Interviewer: An exposed valine sits among lysines on a helix of our target, a host attachment protein from Bacteroidia.

The target sequence is MKKNVGVWLDTEKAYIITLENGKSQVEKVSSDVETRVRFKGETKAYSRMGNQYINPAKRVTHRRRHQFKNYFENITECLTDVDEVYLFGPAETKVHLAKHLSKDVNLKNRIRKIESEDQLSEKQMIACVKQVFEKEDIKVNARIRH

The starting minibinder, 67 residues long, is DEDEDDDEAFVRILLREIRENRGRGNFAEALRLLRTLIDFFEEQGDDERVRIFRALLEEVEREARRQ

Predicted starting complex, target first:
Amino acid sequence: MKKNVGVWLDTEKAYIITLENGKSQVEKVSSDVETRVRFKGETKAYSRMGNQYINPAKRVTHRRRHQFKNYFENITECLTDVDEVYLFGPAETKVHLAKHLSKDVNLKNRIRKIESEDQLSEKQMIACVKQVFEKEDIKVNARIRH
Amino acid sequence: DEDEDDDEAFVRILLREIRENRGRGNFAEALRLLRTLIDFFEEQGDDERVRIFRALLEEVEREARRQ
């Protein structure tokens, strides 16, 4: 029984779209990166909607790196017993997830495709995943060597 | 730590995607992936891989200009 999964993600959320036995299932994983800092409200009272007062100084901290690792670990936990994985989304986050997955002995050889896609509705995400796995060229599979 | 073994699989995956996009004429995507790969190894200080991947970047850029 084949279990193929597509993951659409950006820095804030991931949609895990599982195709199994001709059925699709969607699971959502949220990222904690940056969102909690913005809800403090310390700069909102007077800011022009540009948010320039927040200072774009590099605030990359040990905490932010830990939050990304946690986010990717939560996504990886949804990828048990999968045959192939398709990664897509609008930003570089999918490539960083690919790096994370490449460290997993069970997943490193199962990443079938990585694709840039802009914002999509959930229905469009499901359609993209189905197109990759249900209509994809068999030659792609034949080129994967071990 | 070195992460040498982990980086091997990652490089293999990205180089495959770059090659497939080049073969389809999607040079914008191939260049985007390649720049991401270069940035990753620049941050790691791996000058040898950076040099190799920048040479590939120049080649793909020439291909893209031929359209």

How do they meet?

Designer: The binder's first two helices cover that valine, Val95, and reach a neighboring strand. All structures and outcomes here are computed predictions, not laboratory measurements.

Interviewer: Binder Asp7 pairs with target Lys99, Ala9 grazes Ser102 and Lys108, and Arg24 sits near the like-charged Lys113. Would Asp7→Ser/Ala9→Phe/Arg24→Pro make binding suffer?

Designer: Yes, predicted binding suffers badly, and no reliable pose emerges. A lost salt bridge, crowding or a proline-distorted helix could each contribute.

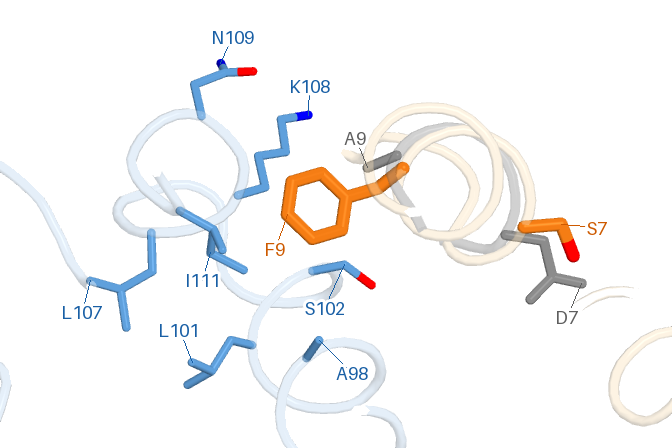
Ala9→Phe/Asp7→Ser overlaid on the earlier pose near target Ser102 and Lys108, with old side chains gray, new ones orange and target residues blue. Throughout, dashed lines are the polar contacts of just the one model drawn; the text follows the consensus of the predictions, so the two can differ.

Interviewer: Binder Glu17 rests against target Lys113 and Ile114, while Asp39 has no lasting partner. What's the outcome of Glu17→Gln/Asp39→Arg?

Designer: A predicted improvement, making this the working design. Gln17 hydrogen-bonds to the target backbone at Arg112 and Ile114, plausibly because its amide can donate as well as accept. Arg39 forms a salt bridge with target Glu92. Either mutation may be responsible.

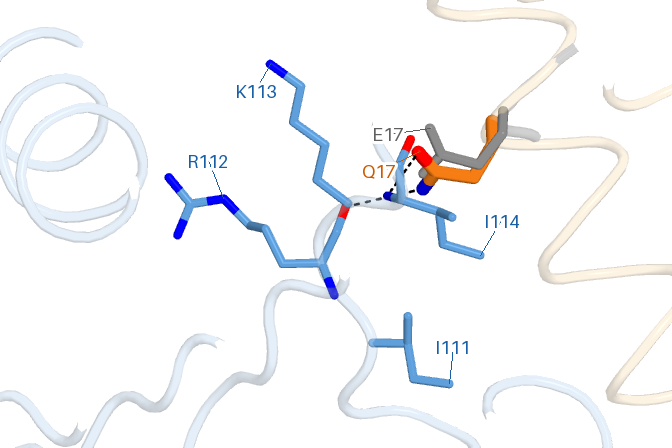
Glu17→Gln beside target Arg112, Lys113 and Ile114.

Interviewer: Binder Asp7 now only brushes target Lys99, Ile13 contacts Ser102 and Ile111, and Leu14 meets Val95. Could Asp7→Pro/Ile13→Met/Leu14→Phe cost some grip?

Designer: Yes, the modelled grip loosens. Met13 and Phe14 reach target Ile114, but binder Arg32 and Thr36 lose their hydrogen bonds. The larger side chains may displace the second helix, or proline may disturb the first.

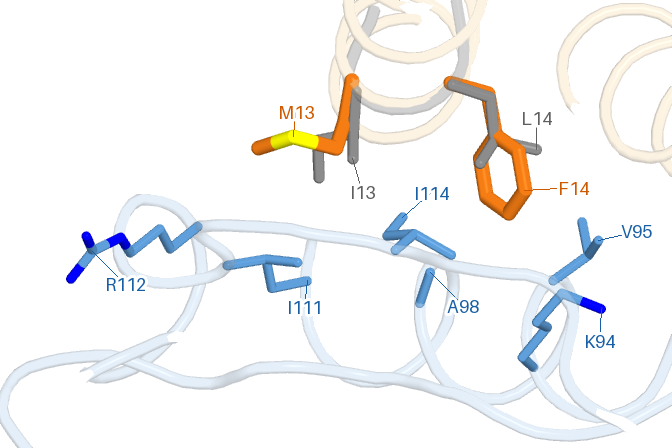
Ile13→Met/Leu14→Phe near target Val95, Ile111 and Ile114, with the old binder overlaid on the new pose.

Interviewer: Binder Asp6 skims target Ser102, and Ala9 lies against Lys108. Is binding worse or better with Asp6→Leu/Ala9→Gly?

Designer: Much worse, the prediction says. Neither new residue holds a contact, the pose shifts, and Gln17 loses its bond to target Ile114. Glycine may loosen the helix, and leucine seems ill-suited to these polar surroundings.

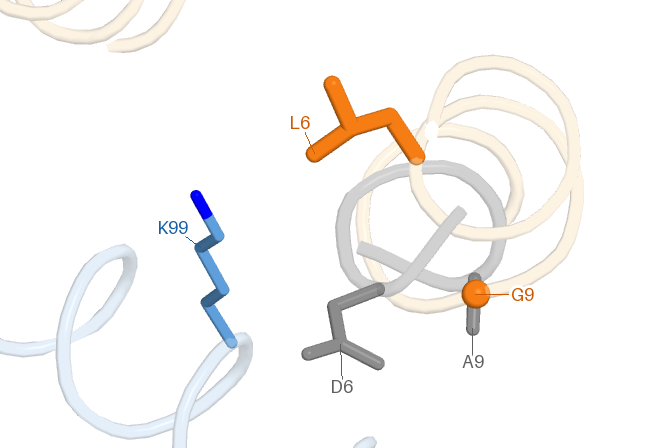
Asp6→Leu/Ala9→Gly with target Lys99, the old binder overlaid on the new pose.

Interviewer: Besides that light Asp6 contact, binder Phe10 covers target Val95 and Lys99. Does Asp6→Asn/Phe10→Ile weaken or strengthen the association?

Designer: Neither, as computed, so the working design stays. Asn6 meets target Ser102, and Ile10 trades Val95 for Ala98. Binder Asp3 gains a salt bridge to Lys99, perhaps offsetting lost bonds to the target backbone.

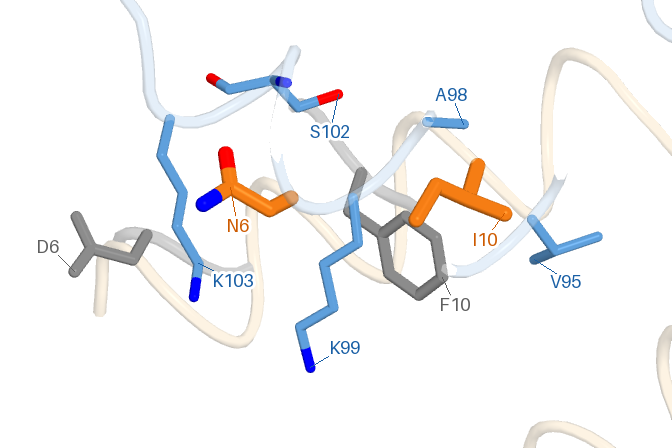
Phe10→Ile/Asp6→Asn near target Val95, Ala98, Lys99 and Ser102.

Interviewer: Binder Gln17 bonds to the target backbone, while Leu34 and Ile52 lie off the interface. How's binding affected by Gln17→Thr/Leu34→Thr/Ile52→Glu?

Designer: Very negatively, in the prediction. Thr17 touches target Ile114 but makes no backbone bonds, probably being too short. Losing hydrophobic residues elsewhere may also destabilize the binder's fold.

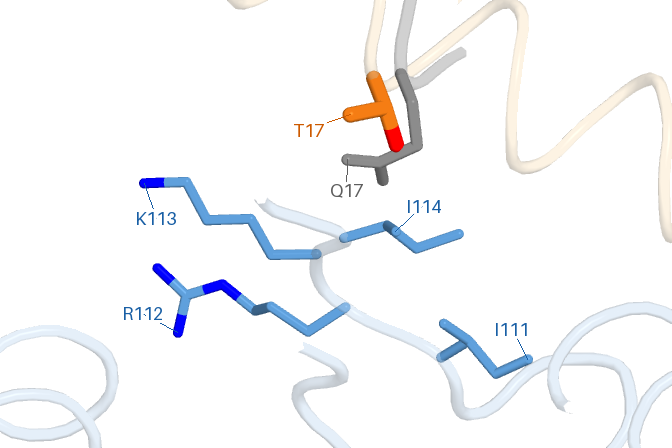
Gln17→Thr beside target Arg112, Lys113 and Ile114.

Interviewer: Binder Glu20 grazes target Arg112, Glu29 hydrogen-bonds to Ser116, and Phe40 leans on Lys99. Would binding suffer with Glu20→Met/Glu29→Asp/Phe40→Tyr?

Designer: Yes, a large loss is predicted. Met20 and Tyr40 keep similar contacts, but Asp29 loses Ser116 and sits near the target's negative Glu115. That suggests insufficient reach plus repulsion.

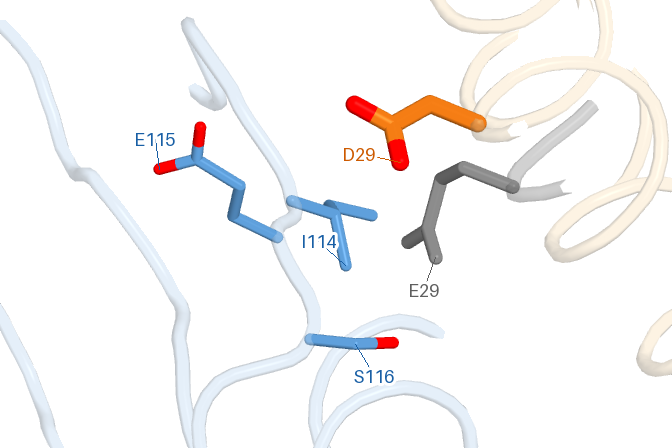
Glu29→Asp beside target Glu115 and Ser116.

Interviewer: Binder Leu15 has no target partner, Arg32 bonds to Ser116, and Phe40 still leans on Lys99. What comes of Leu15→Thr/Arg32→Glu/Phe40→Gln?

Designer: A computed improvement, and this mutant becomes the working design. Thr15 stays off the interface, and Glu32 keeps the Ser116 bond. Gln40 hydrogen-bonds to target His96 and Lys99, and binder Gln44 also engages Lys99. An amide seems to suit this polar patch, though its contribution isn't isolated.

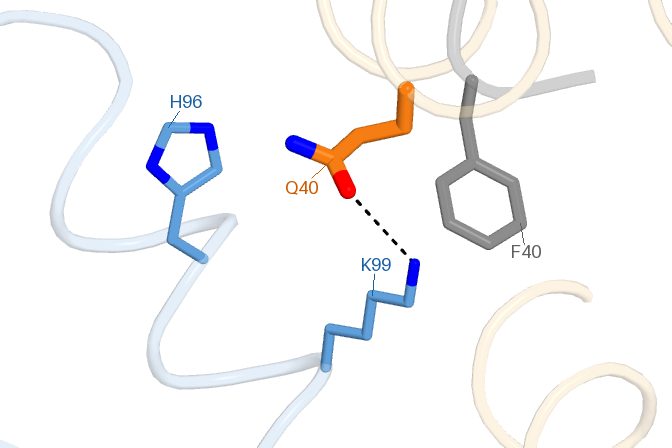
Phe40→Gln beside target His96 and Lys99.

Interviewer: So binder Gln17 bonds to the target backbone, and Gln40 to His96 and Lys99. Could Gln17→Asn/Gln40→Phe cost some grip?

Designer: Yes, the predicted grip loosens sharply. Asn17 keeps only the bond to target Ile114, apparently lacking the length for Arg112. Phe40 touches His96 and Lys99 without hydrogen-bonding, and binder Gln44 lets go of Lys99.

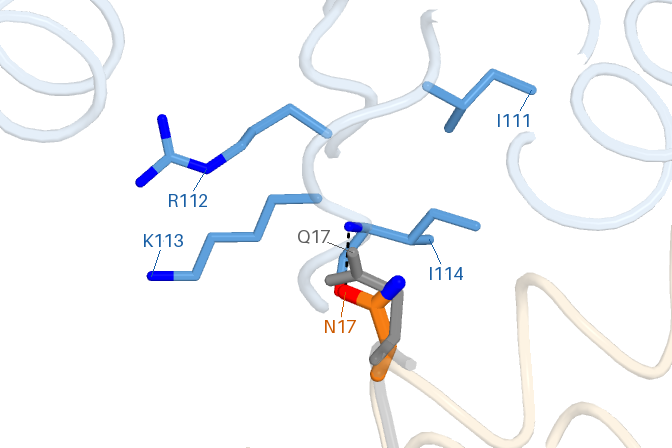
Gln17→Asn beside target Arg112 and Ile114.

Interviewer: Binder Ile13 contacts target Ser102 and Ile111, Glu29 holds Glu115 and Ser116, and Leu33 skims Val95 and Ile114. Worse or better with Ile13→Pro/Glu29→Asp/Leu33→Ile?

Designer: Far worse, most likely, going by the prediction. Pro13 retains only Ile111, while Asp29 and Ile33 make no lasting contact. Proline probably distorts the helix, and aspartate again appears too short.

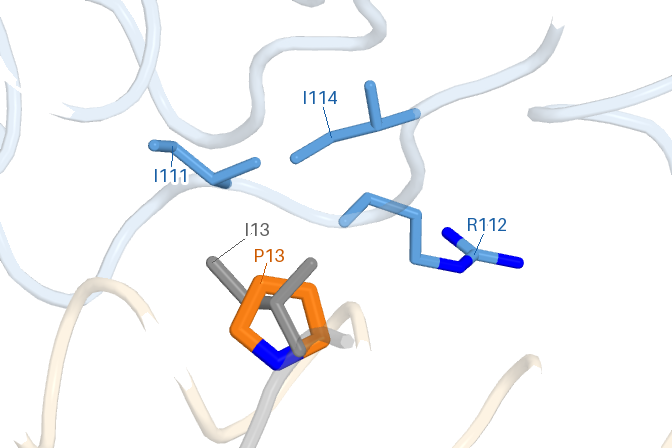
Ile13→Pro near target Ile111, with the old binder overlaid on the new pose.

Interviewer: Binder Arg24 and Ile52 have no steady partners, unlike Glu29 at target Ser116. Does Arg24→Glu/Glu29→Asn/Ile52→Glu weaken or strengthen the association?

Designer: It weakens the modelled association. Glu24 just brushes target Lys113, Glu52 touches nothing, and Asn29 bonds to Ser116 and the Ile114 backbone. Farther away, the Gln40 bond to His96 and the Gln44 bond to Lys99 disappear. The local contacts don't readily explain that.

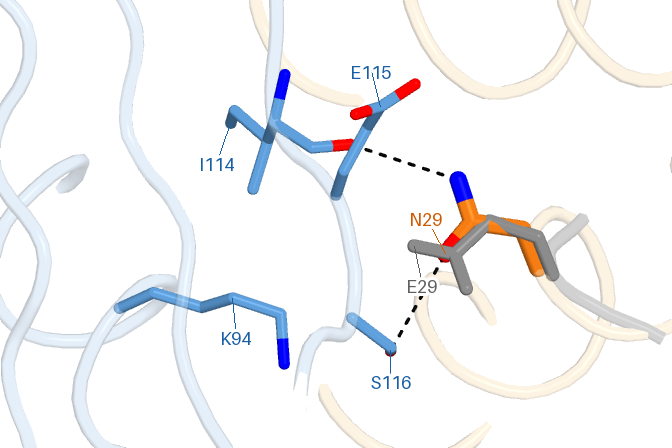
Glu29→Asn beside target Ile114, Glu115 and Ser116.

Interviewer: Binder Asp7 grazes target Lys99, Arg12 grazes Asn109, and Arg16 lightly meets Ile111 and Arg112. How's binding affected by Asp7→Gly/Arg12→Leu/Arg16→Tyr?

Designer: Predicted binding drops steeply, with no trustworthy pose. Such faint contacts hardly explain it; these residues may support the helix or its approach to the target.

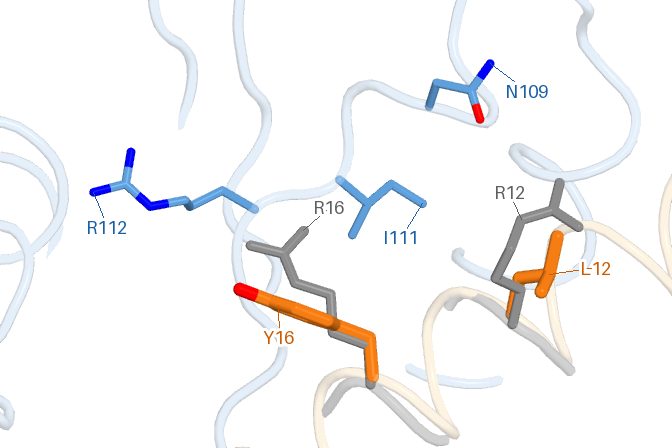
Arg16→Tyr/Arg12→Leu overlaid on the earlier pose near target Asn109, Ile111 and Arg112.

Interviewer: Binder Asp6 now meets target Lys103, with its backbone bonded to Ser102, and Phe10 spans Val95, Ala98 and Lys99. Would binding suffer with Asp6→Asn/Phe10→Val?

Designer: Yes, heavily, by the prediction. Asn6 touches Ser102 and Lys103, Val10 misses Val95, and Gln17 loses its backbone bonds. Isoleucine also missed Val95 yet was tolerated alongside Asn6, so valine may simply be too small, although the working design has changed since.

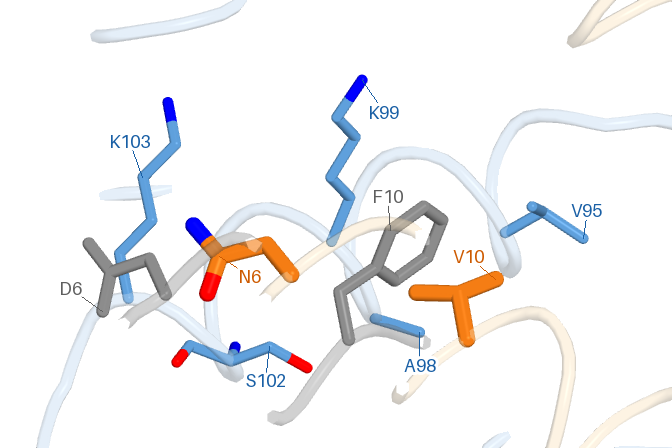
Phe10→Val/Asp6→Asn near target Val95, Ala98, Ser102 and Lys103.

Interviewer: Binder Asp6 and Glu29 bond to target Ser102 and Ser116 respectively, and Thr36 rests on Glu92 and Val95. What's the outcome of Asp6→Asn/Glu29→Leu/Thr36→Val?

Designer: A predicted reduction. Asn6 keeps only Lys103, Leu29 only Glu115, and Val36 only Val95. Binder Glu32 gains a salt bridge to target Lys94, apparently too little to replace the lost hydrogen bonds, which leucine's side chain cannot make.

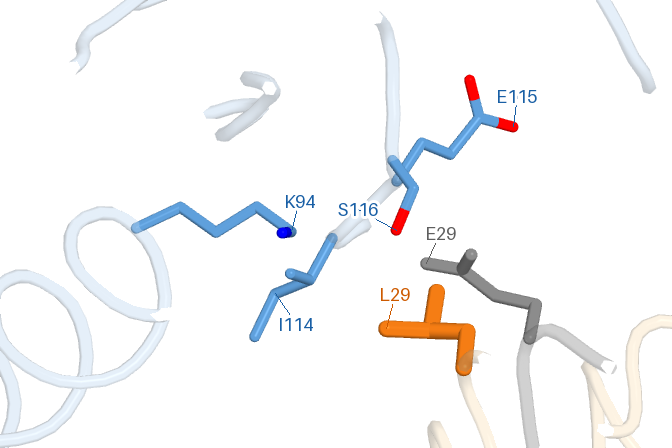
Glu29→Leu beside target Glu115 and Ser116.

Interviewer: Binder Phe10 covers the Val95 patch, while Arg12 and Arg16 skim the target loop around Asn109 and Ile111. Could Phe10→Asn/Arg12→Asn/Arg16→Leu cost some grip?

Designer: Yes, the computed grip loosens greatly, and the binder's placement becomes uncertain. Small, polar asparagine probably cannot replace the ring's hydrophobic surface, though losing the arginines may matter too.

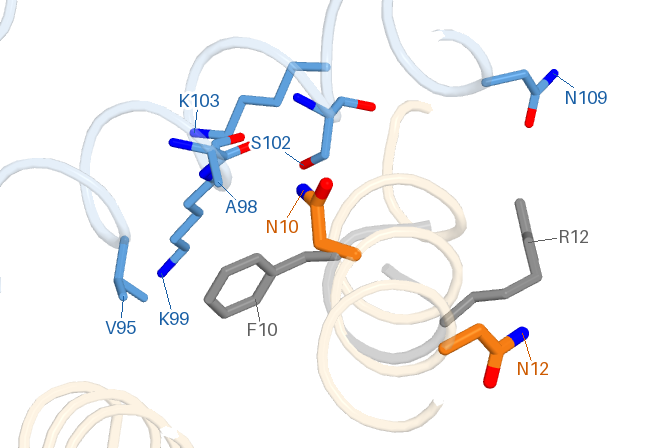
Phe10→Asn/Arg12→Asn overlaid on the earlier pose near target Val95, Lys99 and Asn109.

Interviewer: Binder Leu14 contacts target Val95, Arg16 grazes Ile111 and Arg112, and Leu33 brushes Val95 and Ile114. Worse or better with Leu14→Ala/Arg16→Asp/Leu33→Ile?

Designer: Much worse, as modelled. Ala14 and Asp16 lose contact, and Ile33 only skims Ile114. Less hydrophobic cover over Val95 is a plausible cause.

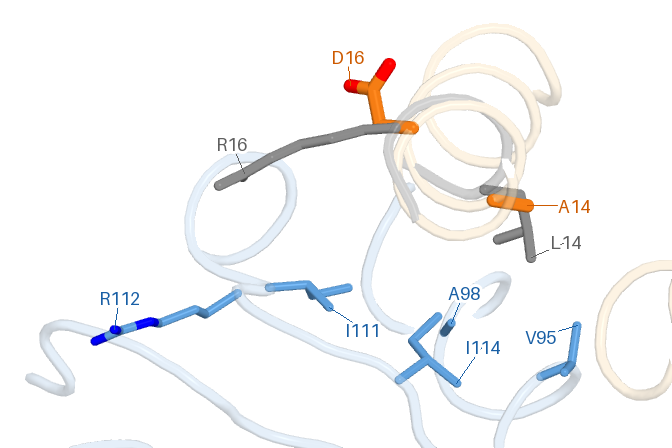
Arg16→Asp/Leu14→Ala near target Val95, Ile111 and Arg112.

Interviewer: Which design comes out best?

Designer: The one carrying Leu15→Thr/Glu17→Gln/Arg32→Glu/Asp39→Arg/Phe40→Gln. It is predicted to bind far better than the start, with a confidently modelled interface.

Its sequence is DEDEDDDEAFVRILTRQIRENRGRGNFAEALELLRTLIRQFEEQGDDERVRIFRALLEEVEREARRQ

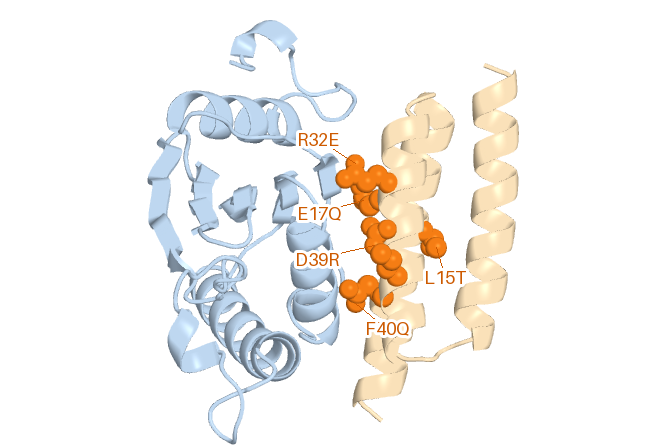
The final complex, target pale blue and binder pale orange, with side chains that differ from the start as orange spheres.

Interviewer: What does this target want from a binder?

Designer: The predictions favor a hydrophobic center with a polar rim. Binder position 10 suits a sizable hydrophobic residue, phenylalanine or perhaps isoleucine, with Ile13 against target Ile111, and Leu14 and Thr36 against Val95. Around them, long polar side chains fit: Gln17 for the Arg112 and Ile114 backbone, Glu29 and Glu32 for Ser116, Arg39 for Glu92, Gln40 for His96 and Lys99, and Gln44 for Lys99.

They disfavor shortening positions 17 or 29, small residues at 10 or 14, aromatics at 40, and proline or glycine in the first helix. Mutants replacing Arg12 or Arg16 also fare poorly. Because mutations come in groups, each individual preference remains an inference.